The starting design was a 116-residue nanobody (VHH) directed at the auto-transporter adhesin head GIN domain-containing protein from Pedobacter. Residues are numbered sequentially along each chain, not by an antibody scheme.

Target sequence: MDPKSLYIMKPLAPSTKLSIYLEDRSAFDMDIQNTSKDTLILKRANHKDQIIVKGKISISVDPKIDIEILNVSRKGIKPIVRIYNHKSKVVDEVSDIK

Starting nanobody: QVQLVESGGGLVQPRGSLRLSCAASGFISRFVAISWYRQAPGKEREMVSTIYIAVGRTNYSDSVKGRFTISRDNAKNTVYLHMNSLKPEDTAVYYCNAKSPEEDPWGQGTQVTVSS

All three binder CDRs met the target. In CDR1, V32 lay against the target's strand residues T39, I41 and I51. In CDR2, Y52 rested on target I41, L70 and V72, while A54 and V55 followed the target loop from V72 to R74, with a backbone hydrogen bond joining A54 to R74. Binder R57 lay against target S15 and hydrogen-bonded to the backbone of I97. From CDR3, P101 touched target V53.

All structures and effects described here came from computation, and none was measured in an experiment. Each step was made on the working design, the best one so far, and compared with it.

## Step 1: K99T

K99T, in CDR3, gave a higher predicted affinity. The lysine had only grazed target D49 and I51, whereas the threonine sat against I51 and hydrogen-bonded to K48. Binder D104 also gained a salt bridge to target K48, although binder Y52 lost contact with target I41. A short, branched side chain probably fitted better here, and removing a positive charge may have let K48 approach. The mutation was kept.

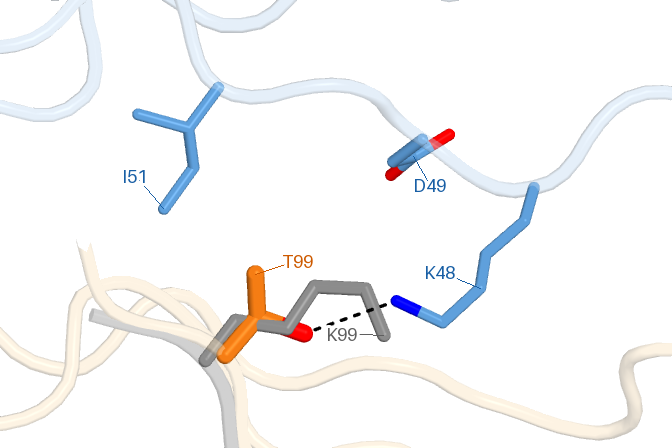
K99T near target K48, D49 and I51, with the old side chain in gray, the new one in orange and target residues in blue. The close-ups each come from a single predicted structure, whose polar contacts are dashed; the text goes by what most predictions agree on, which may be fewer bonds.

## Step 2: Y52N

With Y52N, in CDR2, the nanobody was a far poorer predicted binder. In the working design, the tyrosine lay against target L70 and V72 and hydrogen-bonded to D49. The asparagine variant could not be placed reliably on the target. Asparagine can form hydrogen bonds, but it probably lacked both the reach and the broad nonpolar face of the ring.

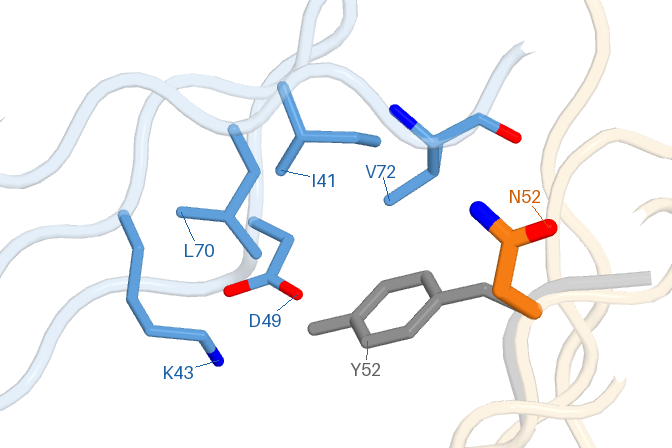
Y52N laid onto the earlier design's pose, with target I41, K43, D49, L70 and V72.

## Step 3: S100F

Predicted affinity was lower after S100F in CDR3. Like the serine, the phenylalanine hardly met target I51, so the added ring found nothing substantial to cover. Meanwhile the neighboring binder residue P101 lost its contact with target V53, suggesting that the bulk had disturbed the loop. Serine stayed.

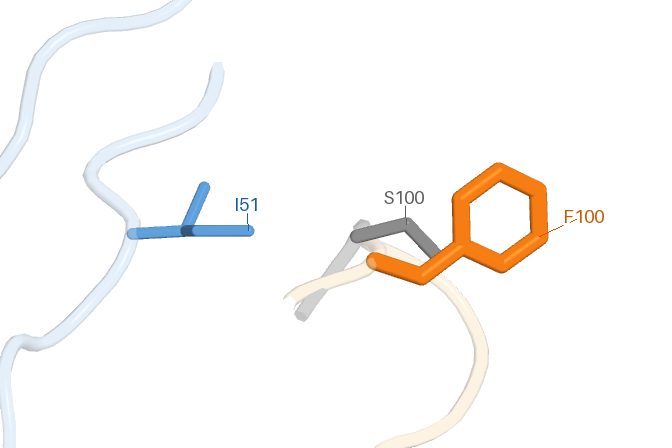
S100F beside target I51.

## Step 4: Y52T

Y52T lowered predicted affinity sharply. No dependable pose emerged to compare with the tyrosine's contacts at target D49, L70 and V72. Threonine retains a hydroxyl, but holds it close to the backbone, presumably too far back to replace one at the tip of a ring.

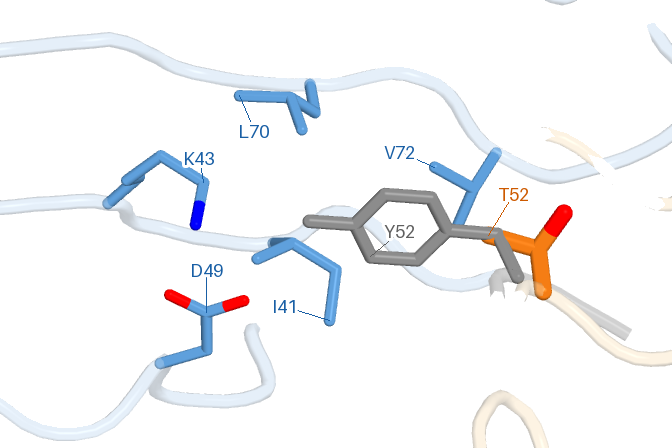
Y52T superimposed on the earlier design's pose, among target I41, K43, D49, L70 and V72.

## Step 5: Y52A

The Y52A variant was a much poorer predicted binder, and its position on the target was uncertain. A methyl group could offer neither the hydrogen bond to target D49 nor much cover for L70 and V72. Since alanine is unlikely to clash, the result suggested that the tyrosine itself was making an important contribution.

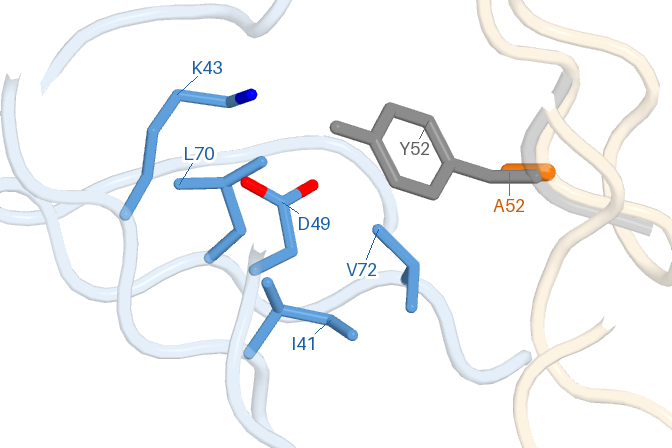
Y52A placed on the earlier design's pose, with target I41, K43, D49, L70 and V72.

## Step 6: Y52K

Predicted affinity was far lower with Y52K, and the modelled complex was unreliable. In principle, lysine could have paired with target D49, the tyrosine's hydrogen-bond partner. A flexible, charged chain, however, was probably a poor substitute for a flat ring against target L70 and V72, especially with the target's own K43 nearby.

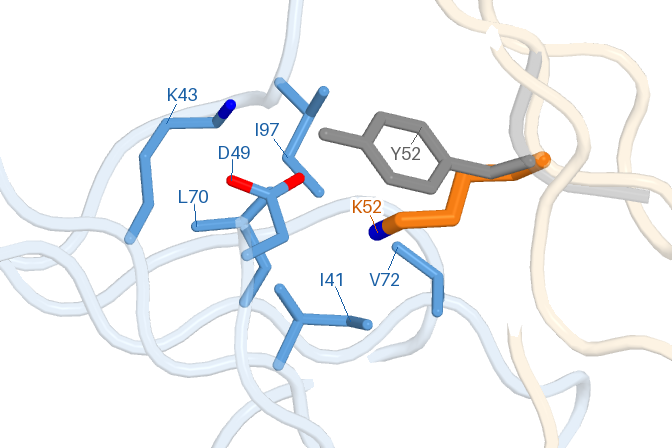
Y52K overlaid on the earlier design's pose, near target I41, K43, D49, L70, V72 and I97.

## Step 7: N59D

N59D, in CDR2, left predicted affinity about the same. The asparagine had only brushed target K43, and the aspartate formed a salt bridge with it. Charged groups give up favorable contacts with water when they pair, which may have cancelled the gain. The mutation was not carried forward.

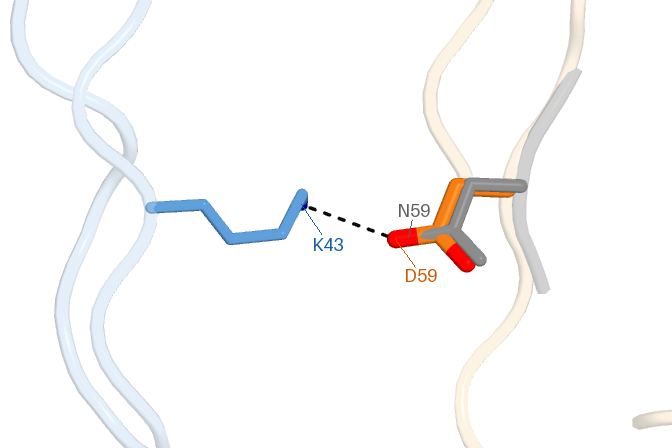
N59D beside target K43.

## Step 8: R57W

R57W, also in CDR2, made a far poorer predicted binder. The arginine had lain along target S15 and I97 and hydrogen-bonded to the I97 backbone. With tryptophan there was no trustworthy pose. Its wide, rigid ring may not have fitted a space that a flexible arginine could thread through.

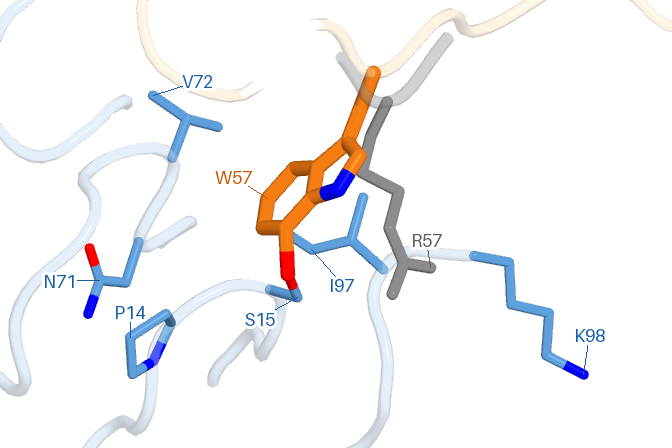
R57W among target P14, S15, N71, V72, I97 and K98.

## Step 9: Y52H

Y52H led to a much lower predicted affinity, with no reliable placement on the target. Histidine is aromatic and can hydrogen-bond, but it is shorter and more polar than tyrosine. Taken together, the replacements suggested that this position needed to cover target L70 and V72 and reach D49 at the same time. Tyrosine remained.

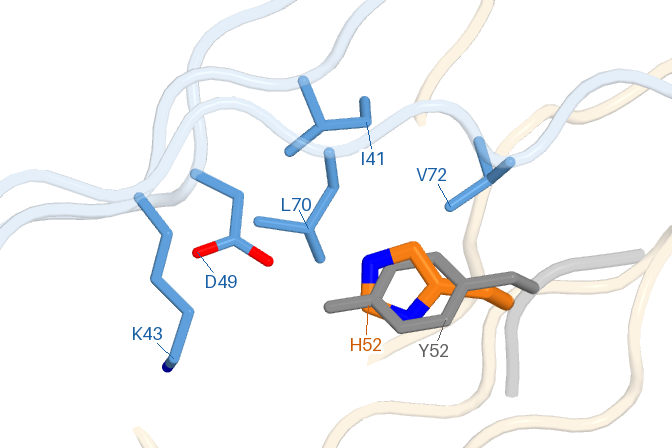
Y52H with target I41, K43, D49, L70 and V72.

## Step 10: N97Q

The nanobody carrying N97Q in CDR3 was a poorer predicted binder. Binder N97 had hydrogen-bonded to target K48, while the glutamine made no consistent contact with the target. Both side chains end in an amide, so the extra methylene probably moved that group out of position. Asparagine was retained.

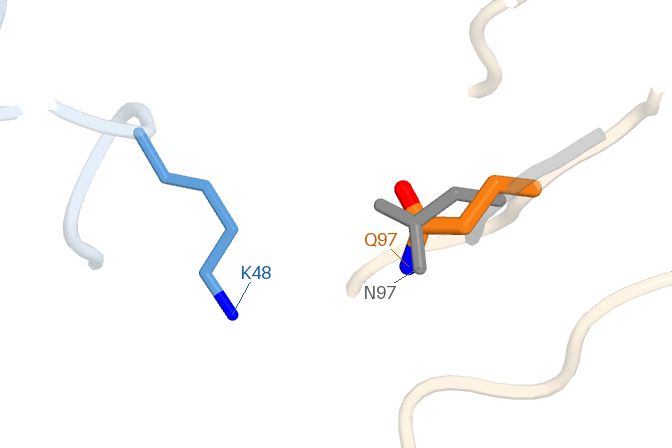
N97Q near target K48.

## Step 11: V55I and R57V

V55I and R57V, made together in CDR2, gave a higher predicted affinity. Binder V55 had been touching only target V72, and the isoleucine extended that contact to S15 and S73. At binder position 57, valine stayed against target I97 but gave up the arginine's contact with S15 and its hydrogen bond to the I97 backbone.

Two branched, nonpolar side chains seemed to share this surface well, with I55 taking over at target S15. Neither mutation was tested alone, so the gain belonged to the pair. Both entered the working design.

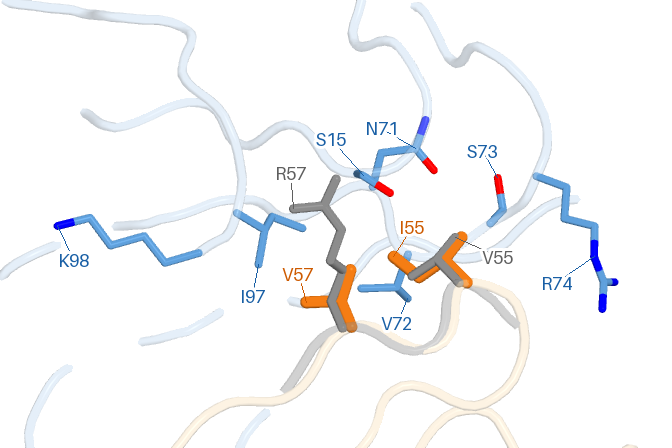
V55I and R57V with target S15, N71, V72, S73, R74, I97 and K98.

## Step 12: D104W

Predicted affinity was far lower after D104W in CDR3. The aspartate's salt bridge to target K48 disappeared, and the tryptophan found no lasting contact in its place. Binder N97 and T99 also lost their hydrogen bonds to K48. Binder Y52 regained target I41 but lost its hydrogen bond to D49. The aspartate had probably helped hold K48 where other binder residues could reach it, and it was left in place.

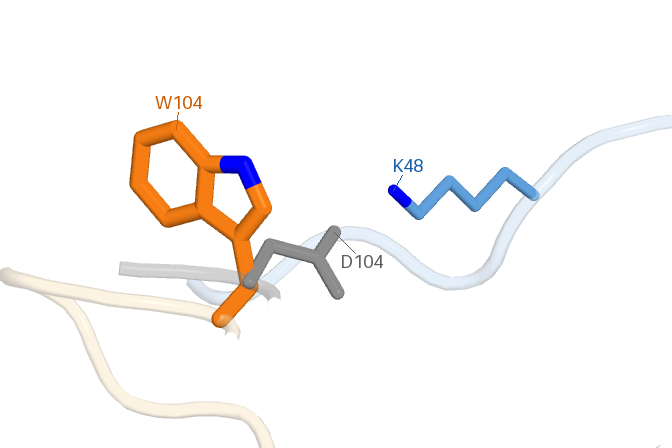
D104W near target K48.

## Step 13: N59T

N59T produced a better predicted binder. The asparagine's faint contact with target K43 gave way to an equally faint one between the threonine and target I97, and binder V57 gained a contact with target K98. These small differences did not clearly explain the gain, though threonine's preference for extended backbone may have steadied this part of CDR2. The working design took on T59.

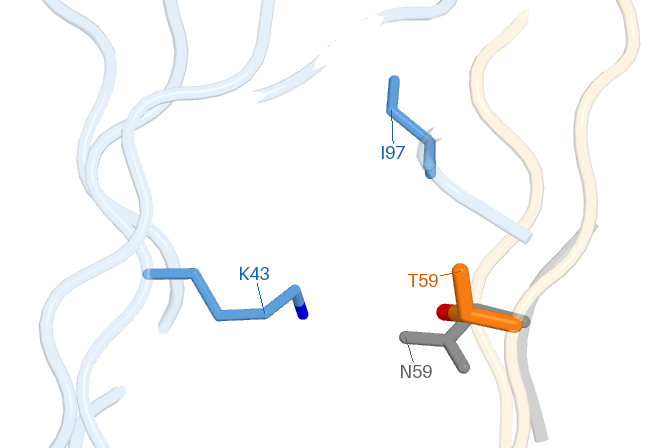
N59T with target K43 and I97.

## Step 14: D104Y

With D104Y, predicted affinity was lower. The tyrosine lay against target K48 but could not replace the salt bridge. Elsewhere, binder Y52 lost the hydrogen bonds it had by then been making to target K43 and D49, and binder V57 came away from target K98. Both aromatic replacements at position 104 thus pointed to the value of a small acidic side chain facing K48, and D104 stayed.

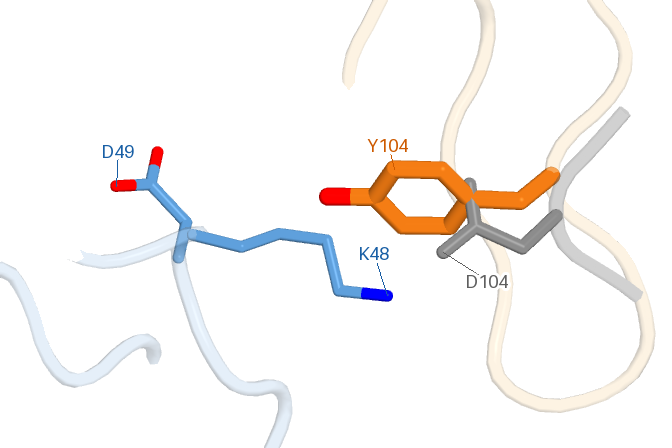
D104Y beside target K48 and D49.

## Step 15: I55Q

The I55Q variant was a far poorer predicted binder. The isoleucine had covered target S15, V72 and S73. The glutamine shifted toward S73 and R74 and hydrogen-bonded to the S73 backbone, leaving S15 and V72 behind. The new bond apparently could not make up for the lost nonpolar contact at V72, which both valine and isoleucine had supplied. Isoleucine was retained.

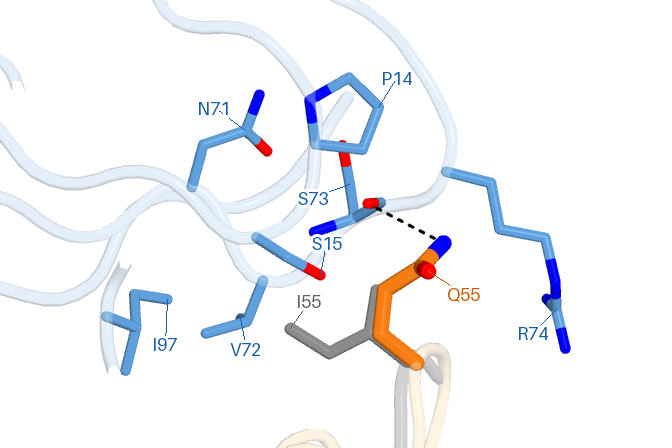
I55Q among target P14, S15, N71, V72, S73, R74 and I97.

## Step 16: V57A

Predicted affinity was essentially unchanged by V57A. The alanine still touched target I97, although it lost the valine's contact with K98. That contact therefore seemed to matter little, and a small nonpolar side chain appeared sufficient here. The working design kept valine.

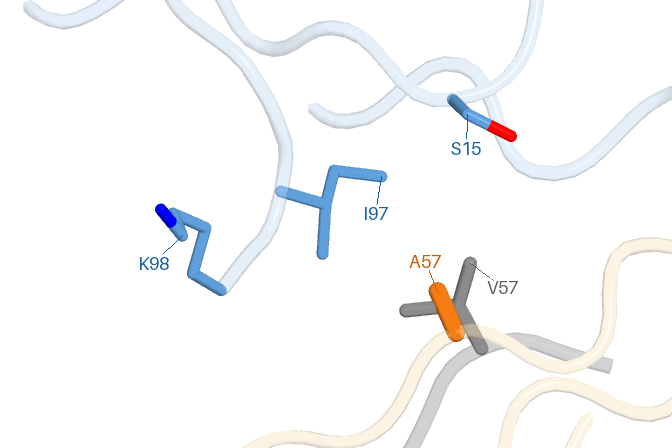
V57A with target S15, I97 and K98.

## Step 17: T99I

T99I gave a higher predicted affinity. The threonine had hydrogen-bonded to target K48 and touched I51. The isoleucine gave up that bond and lay against both D49 and I51. Binder N97 also lost its hydrogen bond to target K48, and binder V57 lost contact with target K98.

The progression from lysine through threonine to isoleucine suggested that position 99 mainly rewarded an uncharged, branched side chain fitted against target I51, with the hydrogen bond being dispensable. The mutation was carried forward.

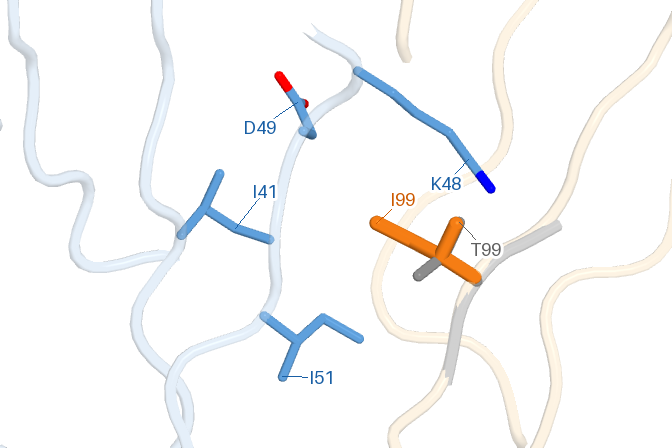
T99I near target I41, K48, D49 and I51.

## Step 18: S100K

S100K made the nanobody a much poorer predicted binder. The lysine, like the serine, scarcely reached target I51, while binder P101 lost its contacts with both I51 and V53. As with phenylalanine, a larger residue added nothing directly and appeared to displace the neighboring proline. Serine was kept.

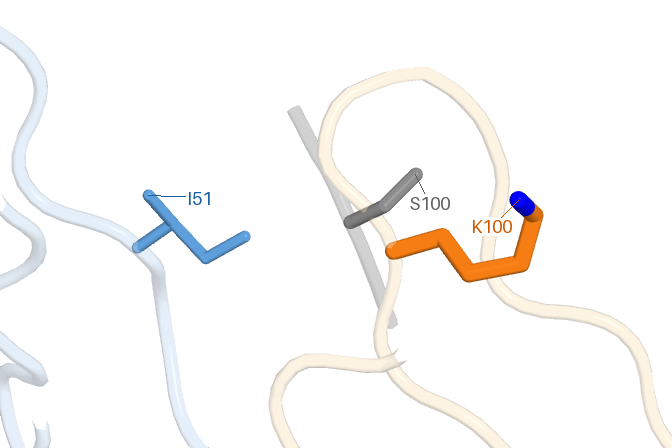
S100K beside target I51.

## Step 19: T50Y

Predicted affinity was lower with T50Y in CDR2. The threonine had made only glancing contact with target D49, whereas the tyrosine lay against it and hydrogen-bonded to its backbone. These added contacts did not account for the decline, though crowding near the charged target residues K43, K48 and D49 was one possibility. The mutation was dropped.

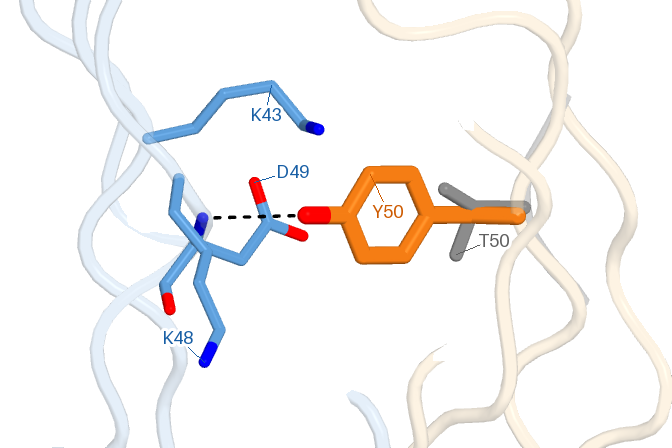
T50Y with target K43, K48 and D49.

## The final design

The best design overall was the working design from step 17, which differed from the start by V55I, R57V, N59T and K99I. It was a far better predicted binder than the starting nanobody, and its interface was modelled with confidence.

Final nanobody: QVQLVESGGGLVQPRGSLRLSCAASGFISRFVAISWYRQAPGKEREMVSTIYIAIGVTTYSDSVKGRFTISRDNAKNTVYLHMNSLKPEDTAVYYCNAISPEEDPWGQGTQVTVSS

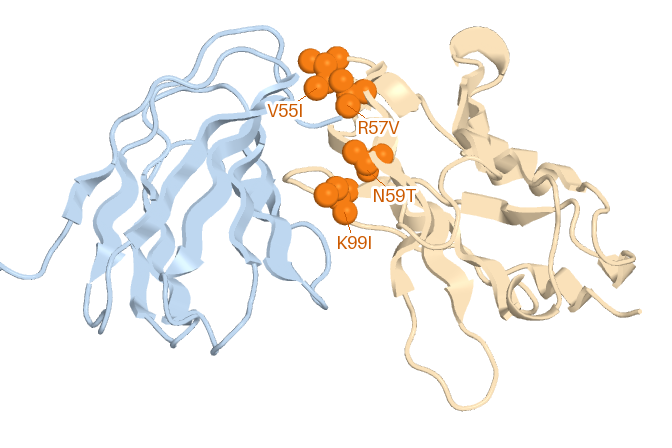
The whole final complex, with the target in pale blue, the binder in pale orange and the side chains that differ from the start as orange spheres.

## What the predictions favor

The predictions favored close nonpolar contact supported by well-placed polar groups. Binder position 52 called for tyrosine, which covered target L70 and V72 and hydrogen-bonded to K43 and D49. Position 55 suited a branched hydrophobic residue, with isoleucine spanning target S15, V72 and S73, and position 99 did best with isoleucine against target D49 and I51. At position 57, valine or alanine was enough against target I97. Position 104 favored aspartate, paired with target K48. Threonine was preferred at binder position 59, for reasons that remained unclear.

Other binder residues contributed contacts but were never varied, so their preferences are unknown. V32 lay against target T39, I41 and I51, A54 made a backbone hydrogen bond to R74, P101 covered I51 and V53, and framework W106 rested on K48.

The predictions argued against smaller or charged replacements for binder Y52, glutamine at 55 or 97, and large aromatic residues at 50, 57 or 104. They also favored keeping position 100 small, probably so that P101 could stay on the target. An added hydrogen bond or salt bridge did not by itself ensure higher predicted affinity, and the better designs preserved the nonpolar contacts with target I51, L70 and V72.